Nanobody changes at the La domain of Cryptococcus LHP1

The target is the HTH La-type RNA-binding domain of LHP1 from Cryptococcus neoformans var. grubii serotype A.

Target sequence: VPNLDPLRFYVLGQVEYYFSMQNLAMDFFLRQQMDSEGWIDIAMIASFNRIKSLTPETSIVRECMILSNYLEVREDKVRLSGAESHRWVLP

Starting nanobody: DVQLVESGGGLVQPGGSLRLSCAASGFSSSEYAMGWFRQAPGKEREFIGAISASGSLTYYADSEQGRFTISRDNSKNTLYLQMNSLRPEDTAVYYCAKAGDFIAGWENEDGVEYWGQGTLVTVSS

Modelled complex:
């Protein structure tokens, strides 16, 4: 199988880590960015240093998020899919 | 405690197939990217490929040309490597690897948080 772009693997891997239960349990900054329905601006995620070190292009970050069944993308926003979408919203 | 235990290695003839398993414990495999490496005698350990936490995307080293497939079964907390059309050059110890909070530089082993003990695959007639 021809090797796919490693950039997309690393971007998706890092994003899936940010939205993992292990991270969200302790990442109050990220949870503060969620609206009442769990949505976060993709540009916010793309601005994180680890993501910026991989790509300056928010469009690539968005493309990667769409690949994950853990995430739901709508316009310029992202959240956890399904039953988890509201779990980490701060009161 | 985190453990990764590889199995499925053994002696196989050229052209044969093997499926390696990596049983994870001490963490939920669905939360982390995981991957496979191997080390042939007298060589440095080399990256084979990796799979995202969700399983949505796989990434293989340039040297892998469609003979190997990485998959995961999160209900069993297990990672797999399906190896087909095996050659003597594939003789190596195969290692399972788990990412941590840093998902970059896997070709240099930079993002690997934990390693398994390895399972030996010998391809010989």
């Amino acid at each position: 199988v021809p090797n796919l772009d490693p950039l997309r693997f690393y971007v998706l891997g890092q994003v899936e880590y940010y939205f993992s239960m292990q991270n969200l349990a302790m990442d109050f900054f990220l949870r503060q960015q969620m609206d009442s329905e769990g949505w976060i601006d993709i540009a916010m995620i793309a601005s994180f240093n680890r993501i910026k070190s991989l790509t300056p292009e928010t469009s690539i970050v968005r493309e990667c998020m769409i690949l994950s069944n853990y995430l739901e993308v709508r316009e310029d926003k992202v959240r956890l899919s399904g039953a988890e979408s509201h779990r980490w919203v701060l009161p | 405690d985190v453990q990764l235990v590889e199995s499925g290695g053994g002696l196989v003839q050229p052209g044969g197939s093997l499926r390696l398993s990596c049983a994870a414990s001490g963490f939920s495999s669905s939360e982390y990217a995981m991957g496979w490496f191997r080390q042939a005698p007298g060589k440095e350990r080399e990256f084979i490929g990796a799979i995202s936490a969700s399983g949505s995307l796989t990434y293989y080293a340039d040297s892998e040309q469609g003979r190997f497939t990485i998959s995961r079964d999160n209900s069993k907390n297990t990672l797999y490597l399906q190896m087909n059309s095996l050659r003597p050059e594939d003789t190596a110890v195969y290692y399972c690897a788990k990412a941590g909070d840093f998902i970059a530089g896997w070709e240099n082993e930079d993002g690997v948080e934990y390693w398994g003990q390895g399972t030996l695959v010998t391809v010989s007639s």

Every structure and every effect on binding described here is computed, not measured.

D101L, in CDR3 (numbering runs sequentially along each chain), makes a far poorer predicted binder than its parent, the starting nanobody. D101 rests against target Y17, and its backbone hydrogen-bonds to target Q14 and R50. Leucine keeps the Y17 and R50 contacts, but the backbone bonds to Q14 disappear, both here and at binder I103. The aspartate may help hold the loop in shape, and its charge probably suits the nearby arginine.

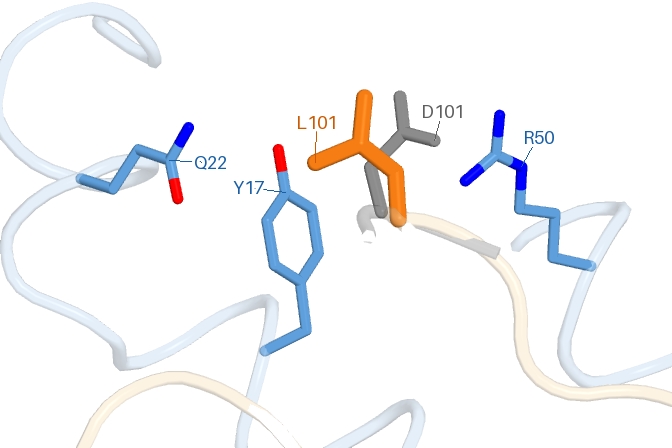
D101L with target Y17, Q22 and R50, showing the old side chain in gray, the new one in orange and target residues in blue. Only one of the repeated predictions is pictured each time, with dashes for its possible hydrogen bonds; the discussion ignores those that don't recur across predictions.

With A50W, in CDR2, the nanobody is much less likely to bind, by the model. The parent's alanine lies against target F9, whereas the mutant cannot be placed reliably on the target. A space that suits a methyl group probably has no room for an indole ring.

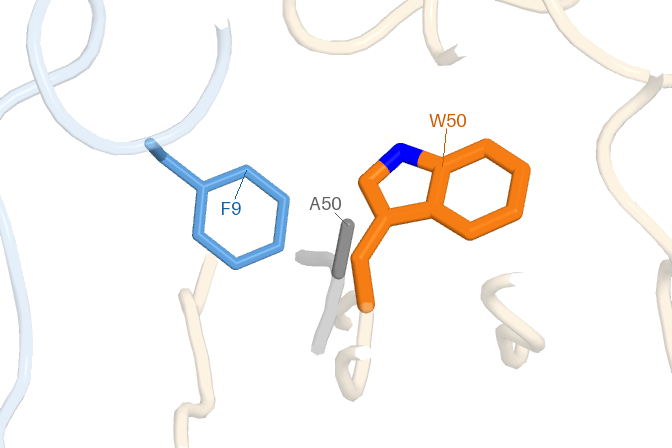
A50W with target F9.

E31D+I103V slightly outperforms the parent in silico. In CDR1, E31 contacts target S20 and M21 and hydrogen-bonds to the backbone of M21 and Q22. The shorter aspartate contacts S20 and Q22 and keeps the bond to M21. In CDR3, valine gives up isoleucine's packing against target Q14 but retains the backbone bond to it and the contact with target G13, while binder A104 settles against target Y10. Both sites accept a smaller side chain of similar chemistry, although the gain cannot be assigned to either change. This mutant becomes the parent.

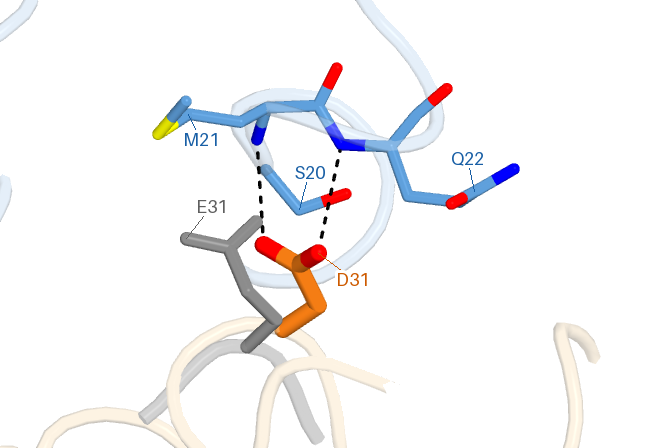
E31D with target S20, M21 and Q22.

I51F+E107M is predicted to be very harmful. In the parent, I51 only grazes target F9, and E107 hydrogen-bonds to target Y10. The mutant gives no dependable structure of the complex. Methionine cannot reproduce the carboxylate's hydrogen bond, and phenylalanine may crowd the base of CDR2, but this pair does not separate those possibilities.

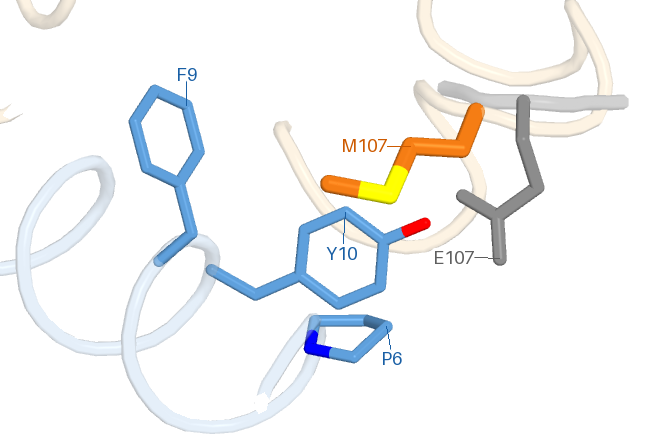
E107M with target P6, F9 and Y10.

The modelled interaction gets much weaker with A53R. The backbone of binder A53 hydrogen-bonds to target E16 and Y70. Arginine spreads across target E16, S20 and Y70 and bonds to E16, but the backbone bond to Y70 is gone. Binder S54 also loses its bonds to E16, and binder S30 its bond to Y70. The long side chain appears to make its new contacts at the expense of a more valuable polar network.

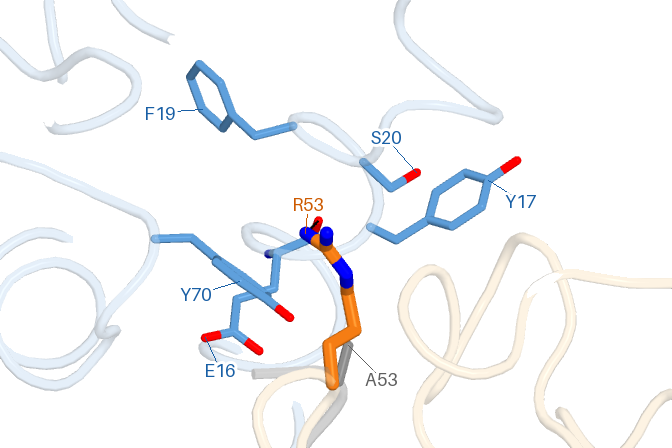
A53R with target E16, Y17, S20 and Y70.

F102N+E107F is predicted to be harmless but brings no clear gain, so the parent stays. Asparagine lies against target R50, as phenylalanine does in the parent. F107 replaces the glutamate's hydrogen bond to target Y10 with one from the backbone and adds packing against target P6 and Y10. Neither the ring at binder position 102 nor the charge at 107 seems essential, though one change could be offsetting the other.

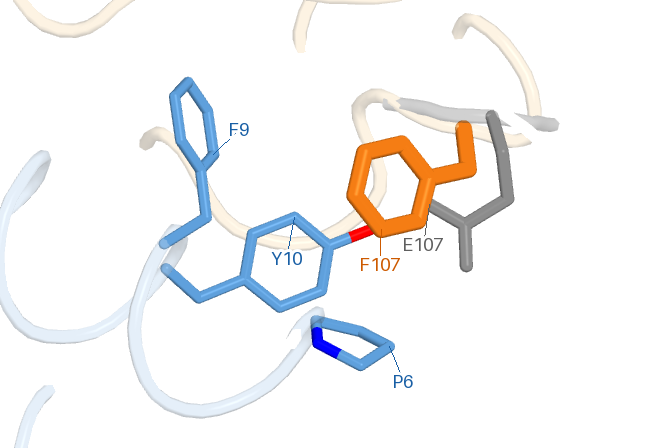
E107F with target P6, F9 and Y10.

S54L+L57V underperforms the parent in silico. Leucine at binder position 54 still touches target Y70 but makes none of serine's hydrogen bonds to target E16. V57 keeps the contacts of L57 with target L4, F9 and L12, and adds P2. In CDR1, the bonds from S30 to target Y70 and from D31 to target M21 are lost. Removing the serine hydroxyl beside an acidic residue is a plausible cause, but neither change is tested alone.

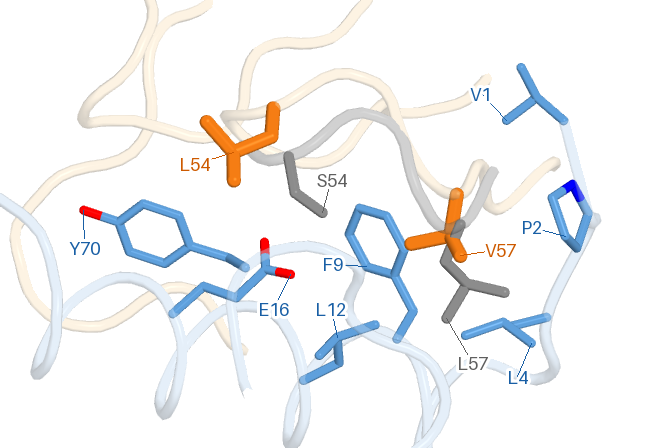
S54L+L57V with target P2, L4, F9, L12, E16 and Y70.

N108D leaves the nanobody about as likely to bind, by the model, and is not carried forward. Neither asparagine nor aspartate makes a lasting contact with the target from this CDR3 position. Elsewhere, gains such as binder A33 against target F9 come with losses such as the bond from binder D31 to target M21. The added charge probably sits too far from the target to matter much.

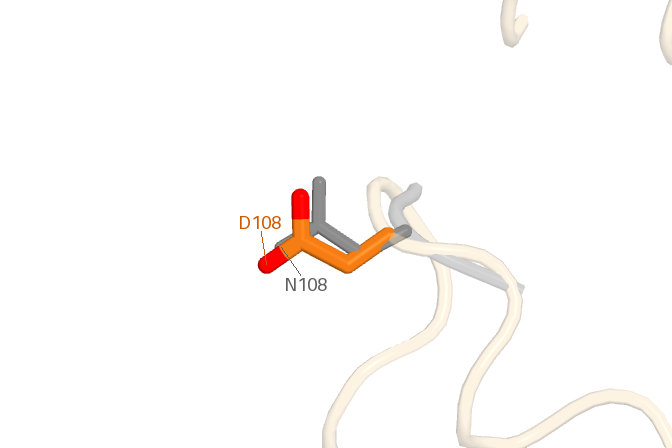
N108D, with no target residue near enough to be drawn.

S56A gives a better predicted binder and becomes the parent. The serine in CDR2 hydrogen-bonds to the backbone of target L67 and N69, while alanine simply nestles against L67. Binder L57 now reaches L67 too, binder A53 touches target E16, and the backbone of binder G105 bonds to target Y10. A methyl group may suit this leucine surface better than a hydroxyl does. An interface hydrogen bond can be worth little when its partners must give up water to form it.

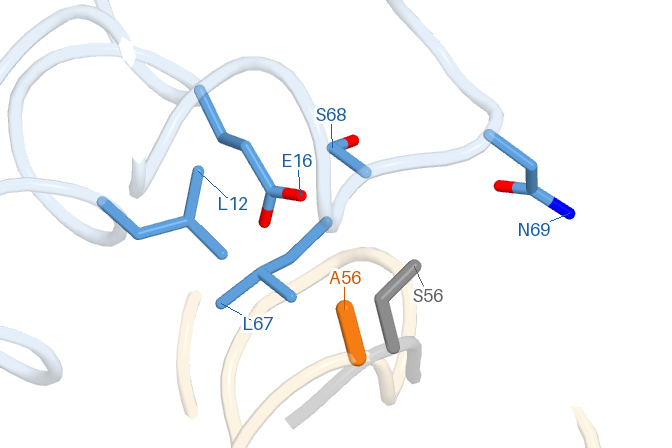
S56A with target L12, L67, S68 and N69.

S29L+A53R is a far poorer predicted binder than the new parent. Binder position 29 has no persistent target contact as either serine or leucine. R53 again lies over target E16, S20 and Y70 without alanine's backbone bond to Y70. CDR1 also loosens, with S30 losing target Y70 and D31 losing target S20 and M21. The resemblance to A53R in the earlier parent points to the arginine, though S29L may contribute.

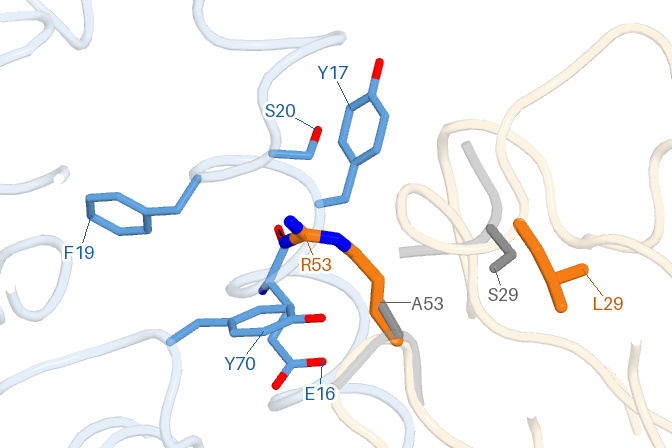
S29L+A53R with target E16, Y17, S20 and Y70.

A53R alone, made in this same parent, also underperforms by a wide margin in silico. This time arginine contacts target E16, Y17 and Y70, keeping the backbone bond to Y70 and losing the one to E16. Binder D31 again parts from target S20 and M21, and binder Y32 from target Y17. Arginine is thus enough for a large predicted loss without S29L. Its placement varies, but CDR1 contacts suffer each time, which suggests that the site is too tight for it.

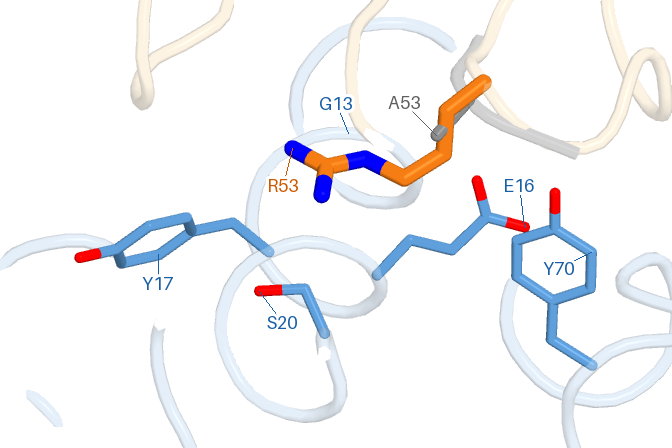
A53R with target G13, E16, Y17, S20 and Y70.

With T58Q, the modelled interaction is essentially unchanged, and the parent is kept. Threonine at this CDR2 position only skims target V1 and F9, and glutamine extends that light touch to P2 and L4. Binder Y59 gains a contact with target L4 and binder N74 a hydrogen bond to target Y70, without evident benefit. Position 58 seems peripheral with either side chain.

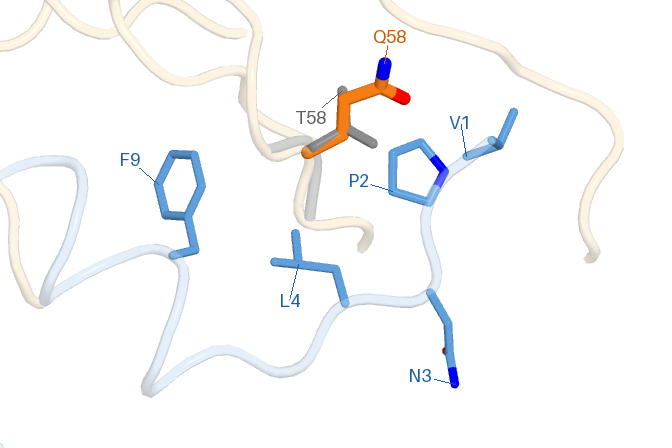
T58Q with target V1, P2, L4 and F9.

A50W+S54K is much less likely to bind than the parent, by the model. In the parent, A50 meets target F9, while S54 bonds to target E16 and touches Y70. No trustworthy arrangement emerges for the mutant. A50W alone has a similar effect in the starting nanobody and could account for the result, so this pair says little about whether lysine could pair with E16.

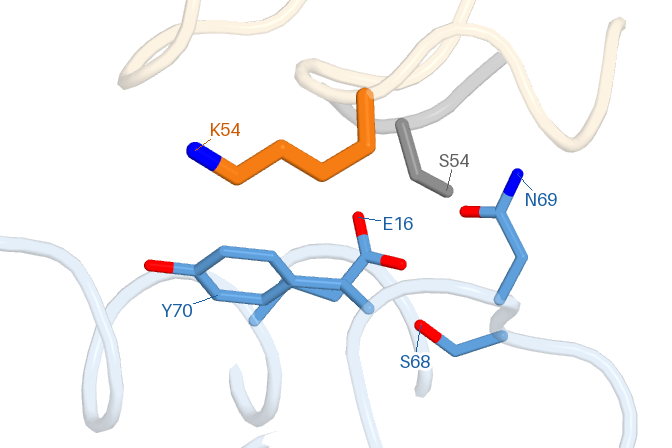
S54K with target E16, S68, N69 and Y70.

S54W is predicted to be strongly harmful. The parent's serine hydrogen-bonds to target E16 through both backbone and side chain and sits against target Y70. With tryptophan, the complex is too uncertain for contacts to be read. This single change shows that the position is sensitive in its own right. Together with the leucine and lysine mutants, it suggests a need for a small side chain that can donate a hydrogen bond to E16.

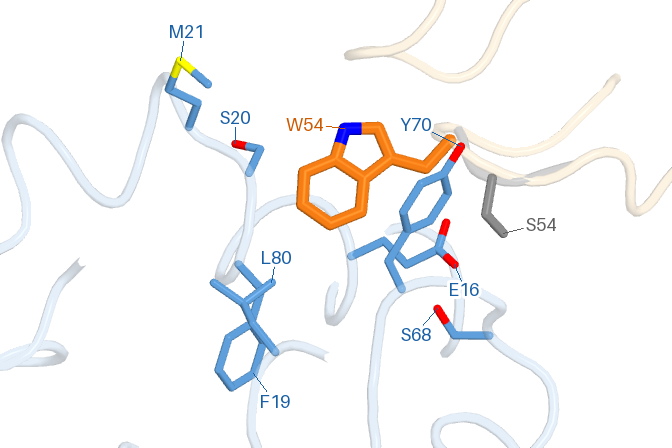
S54W with target E16, F19, S20, M21 and Y70.

F102G makes the modelled interaction weaker. Phenylalanine in CDR3 leans on target R50, whereas glycine loses that contact and only brushes target Q14 and Y17. The backbone bonds from binder D101 and V103 to Q14 vanish, as does the contact of binder Y32 with Y17. Since asparagine keeps the R50 contact and is tolerated alongside E107F, the likely problem is having no side chain at all, which removes packing and may make the loop too flexible.

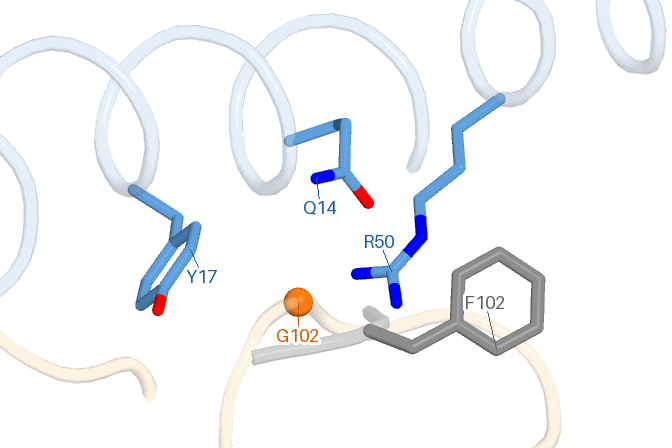
F102G with target Q14, Y17 and R50.

S52T is predicted to be helpful and is kept. Serine at this CDR2 position makes only glancing contact with target F9, L12 and E16. Threonine packs against F9, although neighbouring binder A53 stops packing against E16. The extra methyl group probably fills a small gap beside the aromatic ring while preserving the hydroxyl.

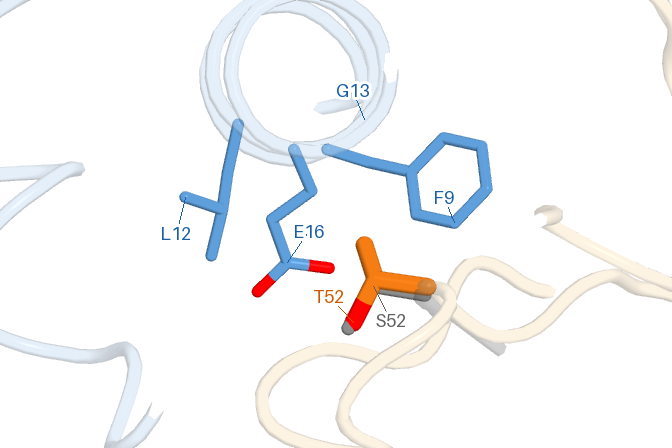
S52T with target F9, L12, G13 and E16.

The best design overall is E31D+S52T+S56A+I103V. It is a far better predicted binder than the starting nanobody, and its interface is modelled with confidence.

Final nanobody: DVQLVESGGGLVQPGGSLRLSCAASGFSSSDYAMGWFRQAPGKEREFIGAITASGALTYYADSEQGRFTISRDNSKNTLYLQMNSLRPEDTAVYYCAKAGDFVAGWENEDGVEYWGQGTLVTVSS

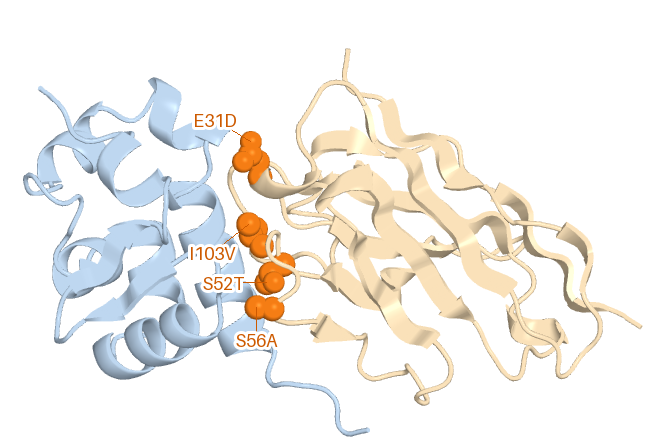
The whole final complex, with the target in pale blue, the nanobody in pale orange and the side chains that differ from the start as orange spheres.

Against this target, the predictions favor a compact CDR2 fitted closely to the hydrophobic surface around target F9, L12 and L67. Binder A50 and T52 meet F9, A56 meets L67, and the larger L57 and Y59 cover the surrounding patch, including target L4, P6 and Y10. The changes that help the prediction on their own are both small ones here: a methyl added at 52 and a hydroxyl removed at 56. Next to this patch, target E16 and Y70 are best served by alanine at binder position 53 and serine at 54, with further hydrogen bonds to Y70 from binder S30 and N74.

In CDR1, the favored design has a short acidic residue at 31 beside target S20 to Q22, and tyrosine at 32 against target Y17. In CDR3, the predictions favor aspartate at 101, which forms a salt bridge with target R50 in the final model, and a side chain at 102 that reaches the same arginine. Valine at binder position 103 fits over target G13, and the loop's backbone supplies hydrogen bonds to target Q14 and Y10. Binder positions 58 and 108 appear indifferent to the changes tried. The predictions argue against tryptophan at 50, arginine at 53, bulky replacements at 54, leucine at 101, glycine at 102 and the pair I51F+E107M. More generally, they disfavor added bulk that costs the hydrogen bonds to target E16, Y70 and Q14.